The target was 7,8-dihydroneopterin aldolase from Gammaproteobacteria.

Target sequence: MDKVFIKGLEVDAVIGVYDWEKQVRQPLVFDLEMAWNIRVAAQTDDLMHALNYQAVAEFVERFVREQHFQLLESLLDRLADSLMQEFGMPWLSIQVEKPAVVPQARAVGLRIERGDEF

Starting minibinder sequence: GLSERERDRLVLKAGYEAEGKIERFGGDLDLLEEFLRSFLRPRVDDPADFEIIFDIVFESIEKEVREARAAQ

Predicted structure:
């Protein structure tokens, strides 16, 4: 299945369980892959048939800024559901990274997949 | 001074470093304070920024340590 992707989408978010985390914004970095049949858009050269990745990125940014989560698990689960409802892609993969709490790591993160690819 | 984003990044970095020292220092608040000040001193020039970052992190660490002691 053809895929549209967004790579390295940075959003400053309030997330975490520690009180000091709740008082600041952390840079979250999202990578998205979205199943989308691109053939009609390619044949018509018409934006109406393309998955609008600018709109997706703006949706992610608003979703993350408007809601506060303690866990990346809750954030990604809710975001995936909301994206699929809003944009209708049949399959989605989301990865998020935040700065690591582990000294040996640059980042920690979570990757999820939702839906069925044809 | 520091931009808001730069200040937030320093709060995060200092917070994770201080959390990692709690067990090593046995919850000694004087040692944790000394560590946090020594960590911030070379990284923050503006006294106002220093105090904001220090207060956010240390007040949270202090609360965490005192709550752990009360539960024993």
């Amino acid at each position: 299945m053809d895929k549209v992707f967004i790579k390295g989408l940075e959003v400053d978010a309030v997330i975490g369980v520690y009180d000091w985390e709740k008082q600041v914004r952390q840079p979250l970095v999202f990578d998205l892959e979205m199943a989308w049949n691109i053939r009609v858009a390619a044949q018509t050269d018409d934006l109406m048939h393309a998955l609008n990745y600018q709109a997706v990125a703006e949706f992610v940014e608003r979703f993350v800024r408007e809601q506060h989560f303690q866990l990346l698990e809750s954030l990604l689960d809710r975001l995936a559901d909301s994206l699929m409802q809003e944009f209708g892609m049949p399959w989605l993969s989301i990865q998020v990274e935040k700065p690591a709490v582990v000294p040996q790591a640059r980042a920690v993160g979570l990757r999820i997949e939702r839906g069925d690819e044809f | 001074g520091l931009s808001e984003r730069e200040r937030d990044r320093l709060v995060l970095k200092a917070g994770y470093e201080a959390e990692g020292k709690i067990e090593r220092f046995g919850g000694d608040l004087d040692l944790l304070e000394e560590f946090l000040r020594s960590f911030l001193r070379p990284r923050v020039d503006d006294p106002a920024d220093f105090e904001i970052i220090f207060d956010i992190v240390f007040e949270s660490i202090e609360k965490e340590v005192r709550e752990a002691r009360a539960a024993q």

All structures and effects on binding were computed, not measured, with each outcome reflecting how a model judged the predicted interface.

The first binder mutant, V57->F in helix 3, was predicted to bind more weakly than the start. Valine had only grazed the target's W20, and with phenylalanine the complex could not be modelled reliably, so no new contacts explained the result. The start remained the running best.

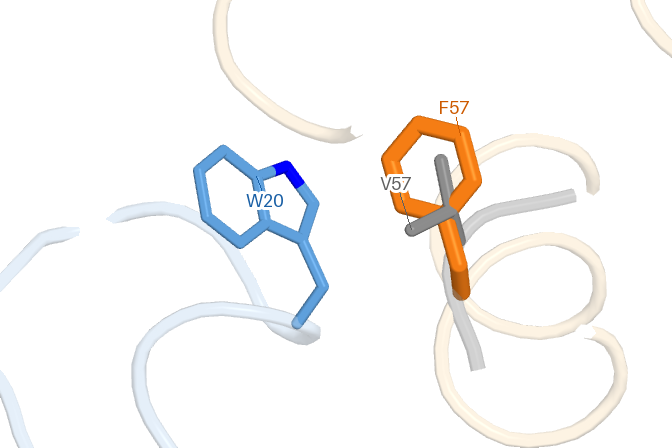
V57->F is shown with the old side chain in gray, the new one in orange and the target's W20 in blue. These views use one predicted model apiece and draw its polar contacts as dashes; some don't hold up in repeat predictions, and the text doesn't count them.

With V11->F in helix 1, predicted affinity fell sharply. Valine had rested against the target's V24, whereas the mutant had no dependable placement on the target. The aromatic ring may have needed more room than this site offered.

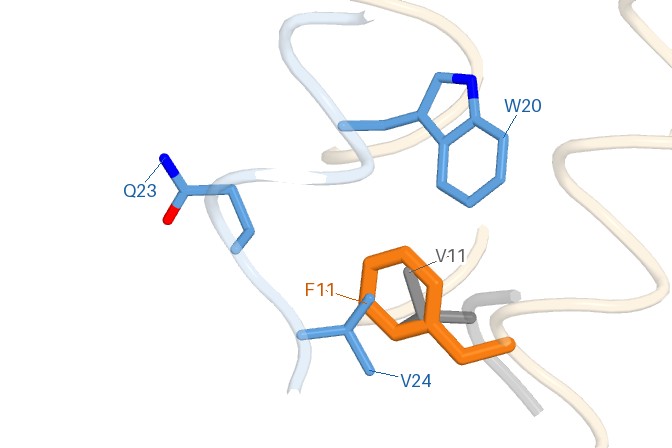
V11->F is shown beside target residues W20, Q23 and V24.

E19->V, also in helix 1, gave a poorer predicted binder. Glutamate had lain against the target's Y18 and W20 and hydrogen-bonded to W20. Valine still touched both, but its side chain cannot form a hydrogen bond, which probably mattered. The binder's L12 also lost contact with W20.

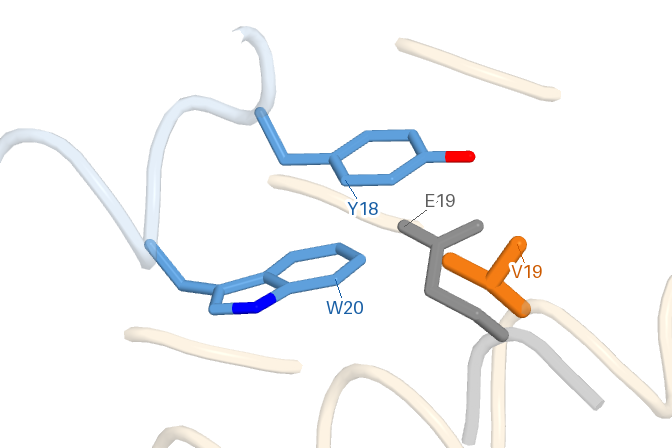
E19->V appears with the target's Y18 and W20.

The loop mutation D45->S was computed to be favorable and entered the running best. Neither residue made lasting contact with the target, and the binder's L12 again lost touch with the target's W20, so the contacts did not explain the gain.

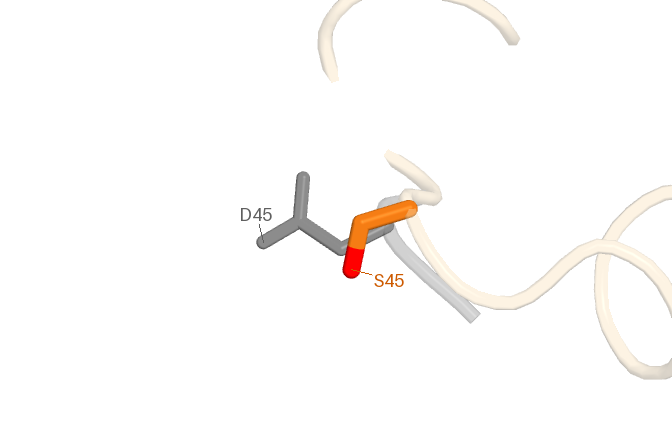
D45->S is shown with no target residue near enough to draw.

Added to this design, V11->M was predicted to bind far more weakly. Valine's contact with the target's V24 gave way to a complex too uncertain to interpret. Flexible methionine thus fared much like rigid phenylalanine, suggesting that the position needed a short side chain as well as a nonpolar one.

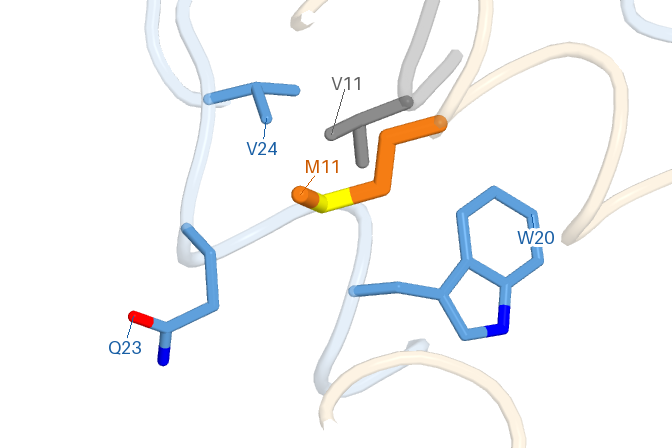
V11->M is drawn with target residues W20, Q23 and V24.

I61->W in helix 3 decreased predicted affinity. Isoleucine had brushed the target's W20, but tryptophan found no stable partner. The binder's L12 gained contacts with target W20 and E21, while its R9 left target P27 and its Y16 lost hydrogen bonds to target Q26 and K98. The bulky ring may have shifted how helix 1 was seated.

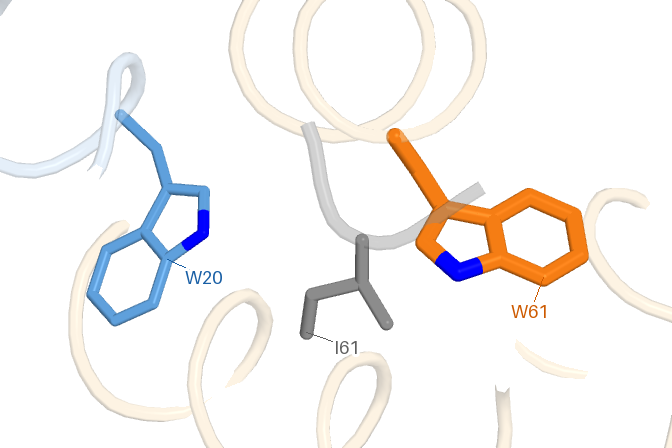
I61->W appears next to the target's W20.

V57->F was then tested in the S45 background, where it was a much poorer predicted binder than the running best. Phenylalanine lay against the target's W20, which valine had scarcely reached. Closer contact was therefore no guarantee of benefit, perhaps because the ring crowded the fit around W20.

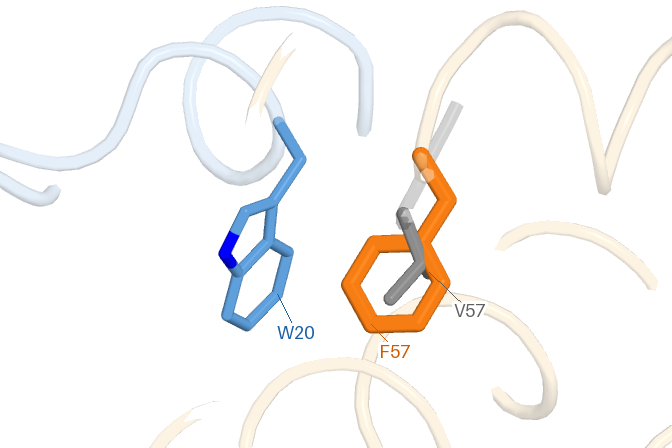
V57->F is drawn alongside the target's W20.

For E19->R, predicted affinity fell. Arginine stayed against the target's Y18 and W20 but hydrogen-bonded to Y18 instead of W20. The binder's L12 gained contact with target E21, while its R9 lost P27 and its Y16 lost the bonds to Q26 and K98. Taken with the valine mutant, this suggested a preference for an acceptor, such as a carboxylate, facing the indole NH of W20.

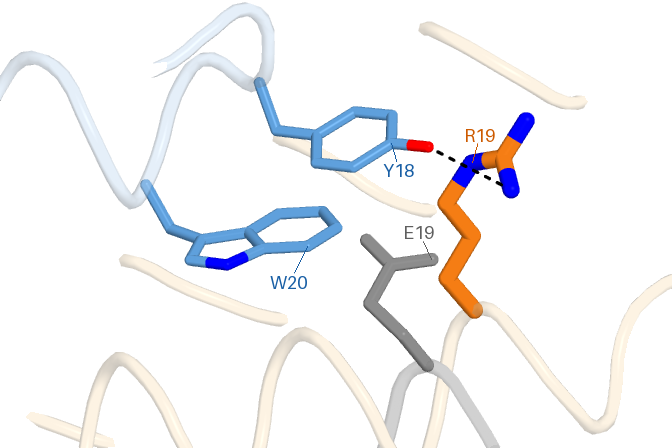
E19->R is shown with target residues Y18 and W20.

The double mutant combining L10->Q in helix 1 and E59->P in helix 3 was predicted to bind more tightly and became the running best. Neither position consistently touched the target before or after. The contacts offered no explanation, and neither mutation could be credited alone.

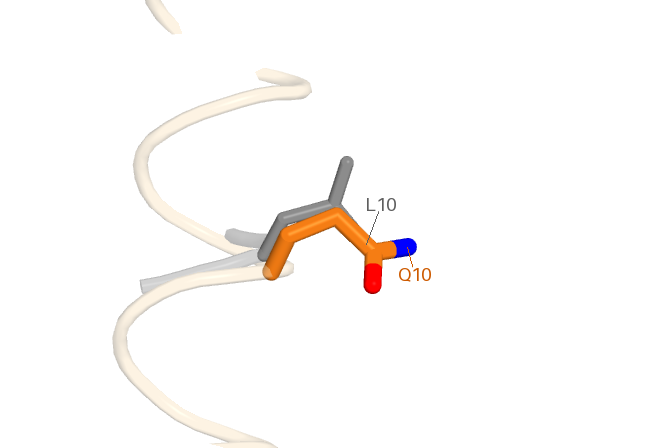
L10->Q is shown without target residues, as none lay close enough.

R9->N in helix 1 was computed to be unfavorable. Arginine had formed a salt bridge with the target's E10 and leaned on its P27, and asparagine held on to neither. The short, neutral amide presumably lacked both the reach and the charge for this acidic patch.

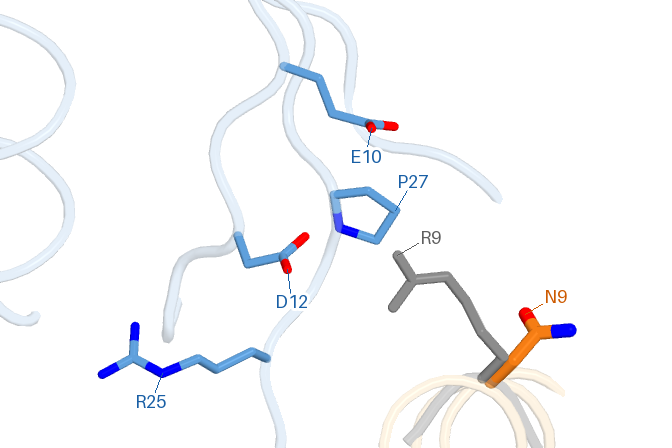
R9->N appears with the target's E10, D12, R25 and P27.

D8->E in helix 1, together with S60->T in helix 3, caused a large decrease in predicted affinity. Glutamate kept the contact with the target's V24 and lay along its R25, but traded a hydrogen bond to the R25 backbone for a salt bridge. Threonine still touched the target's D19 and W20, yet lost serine's hydrogen bonds to their backbone. Such bonds demand precise geometry, so either loss could have been responsible.

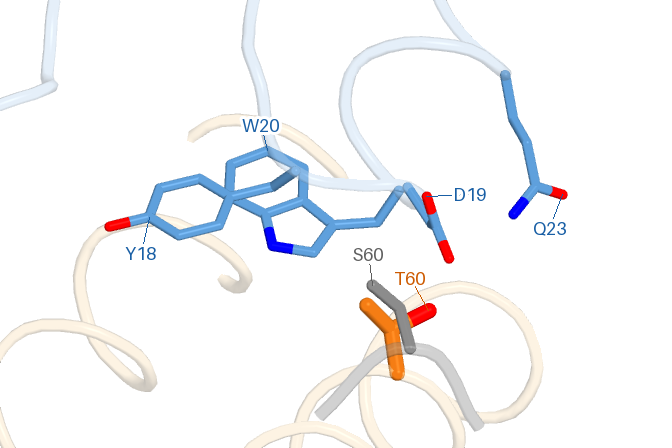
S60->T is drawn among target residues Y18, D19, W20 and Q23.

The E64->H mutant, altered in helix 3, was predicted to bind more weakly. Histidine met the target's Y18 as glutamate had. However, the binder's R9 lost its salt bridge to target E10, and its Y16 lost contact with target Y18, so the cost may have been indirect.

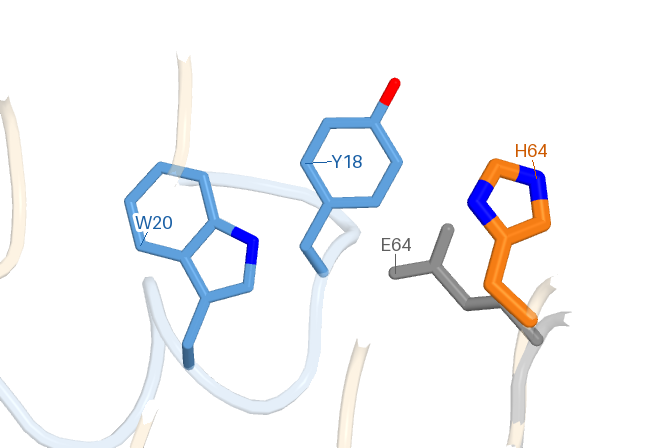
E64->H is shown near the target's Y18 and W20.

With L12->I in helix 1, predicted affinity rose, and the mutation joined the running best. Isoleucine preserved leucine's contacts with the target's V24 and Q26 and also reached W20. Elsewhere, the binder's V11, Y16 and K63 gained contacts with target W20, Q26 and D19, respectively, although its E19 no longer pressed against W20. Branching nearer the backbone seemed to allow a snugger fit without added bulk.

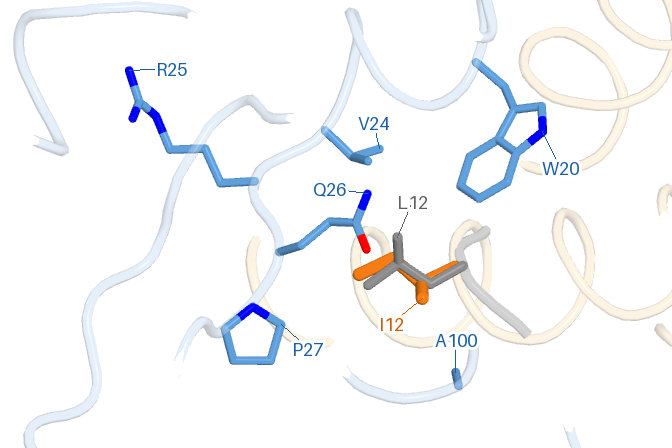
L12->I appears with target residues W20, V24, R25, Q26, P27 and A100.

G15->Y, a turn further along helix 1, made a far poorer predicted binder. Tyrosine lay against the target's W20, which glycine had only skimmed, but the binder's Y16 lost its contact and hydrogen bond with target E21 and its hydrogen bond to target Q26. Glycine probably left space that let the helix sit close.

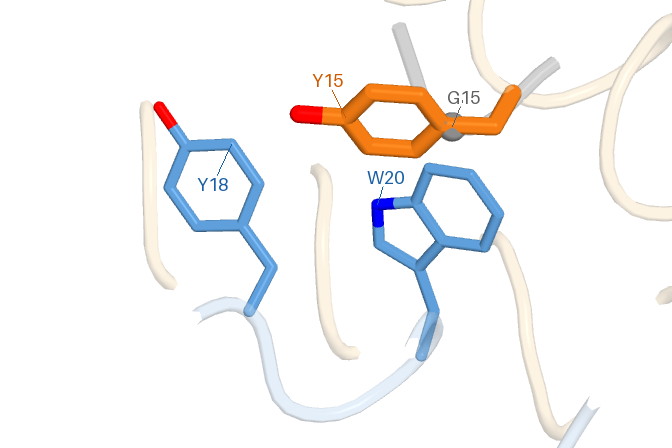
G15->Y is drawn beside the target's Y18 and W20.

V11->W was computed to be strongly unfavorable. Valine had touched the target's W20 and V24, whereas tryptophan met Q23 and V24. The binder also lost the salt bridge from R5 to target D12, the hydrogen bond from D8 to the target's R25 backbone, and the contact from R9 to target P27. As with phenylalanine and methionine, excess size was the likely cause, here apparently levering away the start of helix 1.

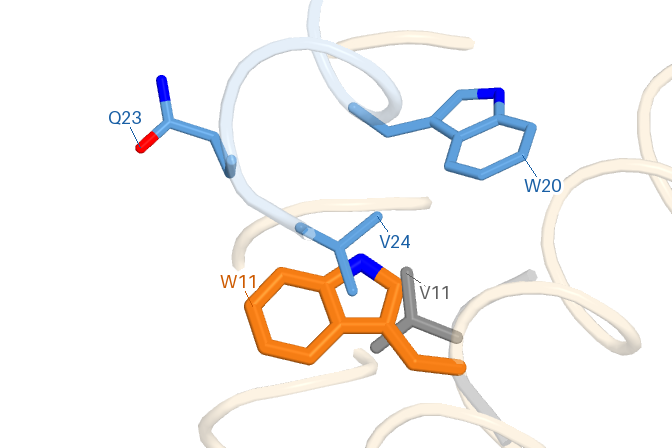
V11->W is shown with target residues W20, Q23 and V24.

When R9->Y was paired with K63->H in helix 3, predicted affinity fell steeply. Arginine had formed salt bridges to the target's E10 and D12 and touched P27, but tyrosine kept no regular contact. Lysine had formed a salt bridge to the target's D19, which histidine hardly reached. Removing positive charge opposite these carboxylates plausibly explained the fall, though each mutation's share was unknown.

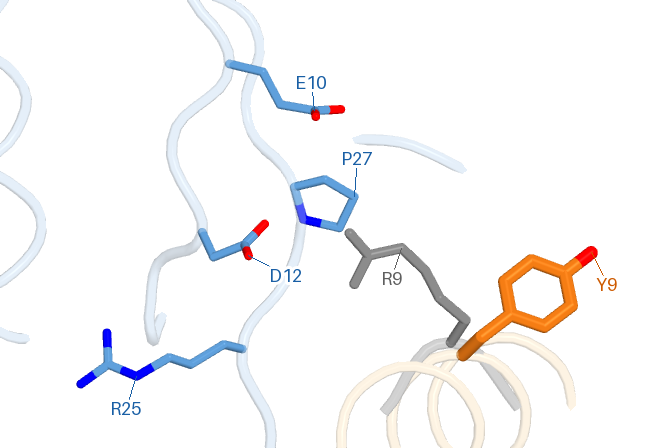
R9->Y appears beside the target's E10, D12, R25 and P27.

The helix 1 mutant Y16->Q was predicted to bind more weakly. Tyrosine had contacted the target's W20, E21, Q26, A100 and V101, with hydrogen bonds to E21, Q26 and K98. Glutamine retained only A100 and V101, bonding to the A100 backbone. The binder's E19 settled back against target W20, while its E17 lost target P103. An amide apparently could not replace the combination of broad ring and polar tip.

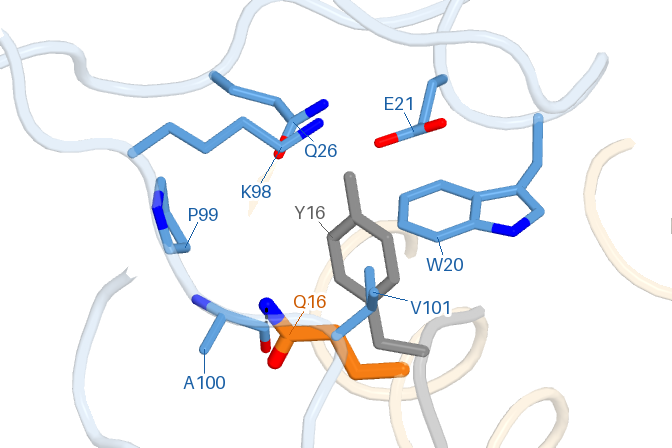
Y16->Q is drawn with target residues W20, E21, Q26, K98, P99, A100 and V101.

The best design overall carried L10->Q, L12->I, D45->S and E59->P. It was predicted to bind far more tightly than the start, through a confidently modelled interface.

Final sequence: GLSERERDRQVIKAGYEAEGKIERFGGDLDLLEEFLRSFLRPRVSDPADFEIIFDIVFPSIEKEVREARAAQ

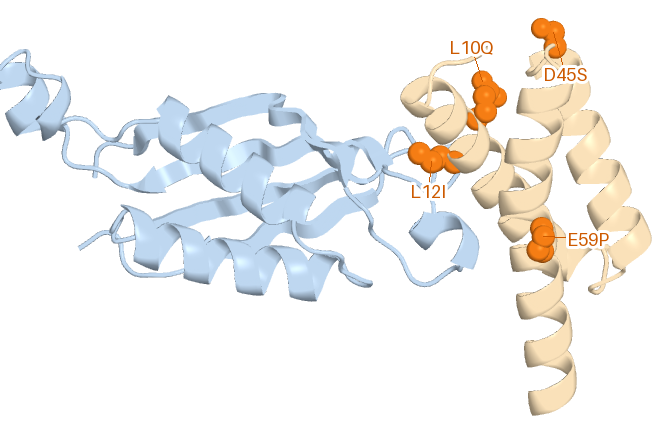
The whole final complex is shown with the target in pale blue, the binder in pale orange and the side chains that differ from the start as orange spheres.

The predictions favored a binder whose helices 1 and 3 fitted closely around the target's W20 and V24. On the binder, this meant compact, branched nonpolar residues at V11 and I12, glycine at position 15, and tyrosine at 16 for both surface contact and hydrogen bonding. The binder's I56 also lay against W20 but was never varied.

Around this core, the favored binder had E19 hydrogen-bonded to target W20 and E64 beside target Y18. Its short polar residues D8 and S60 bonded to the target's backbone, although they were only changed together. Long, positive side chains faced the acidic patches, with R9 and the unvaried R5 opposite target E10 and D12, and K63 opposite target D19. The binder's Q10, S45 and P59 were retained without any evident role in contact.

The predictions disfavored added bulk at binder positions 11, 15, 57 and 61, even where it brought more contact with the target's W20. They also argued against removing positive charge opposite the target's carboxylates, and against substitutions, however conservative, that gave up hydrogen bonds to its backbone.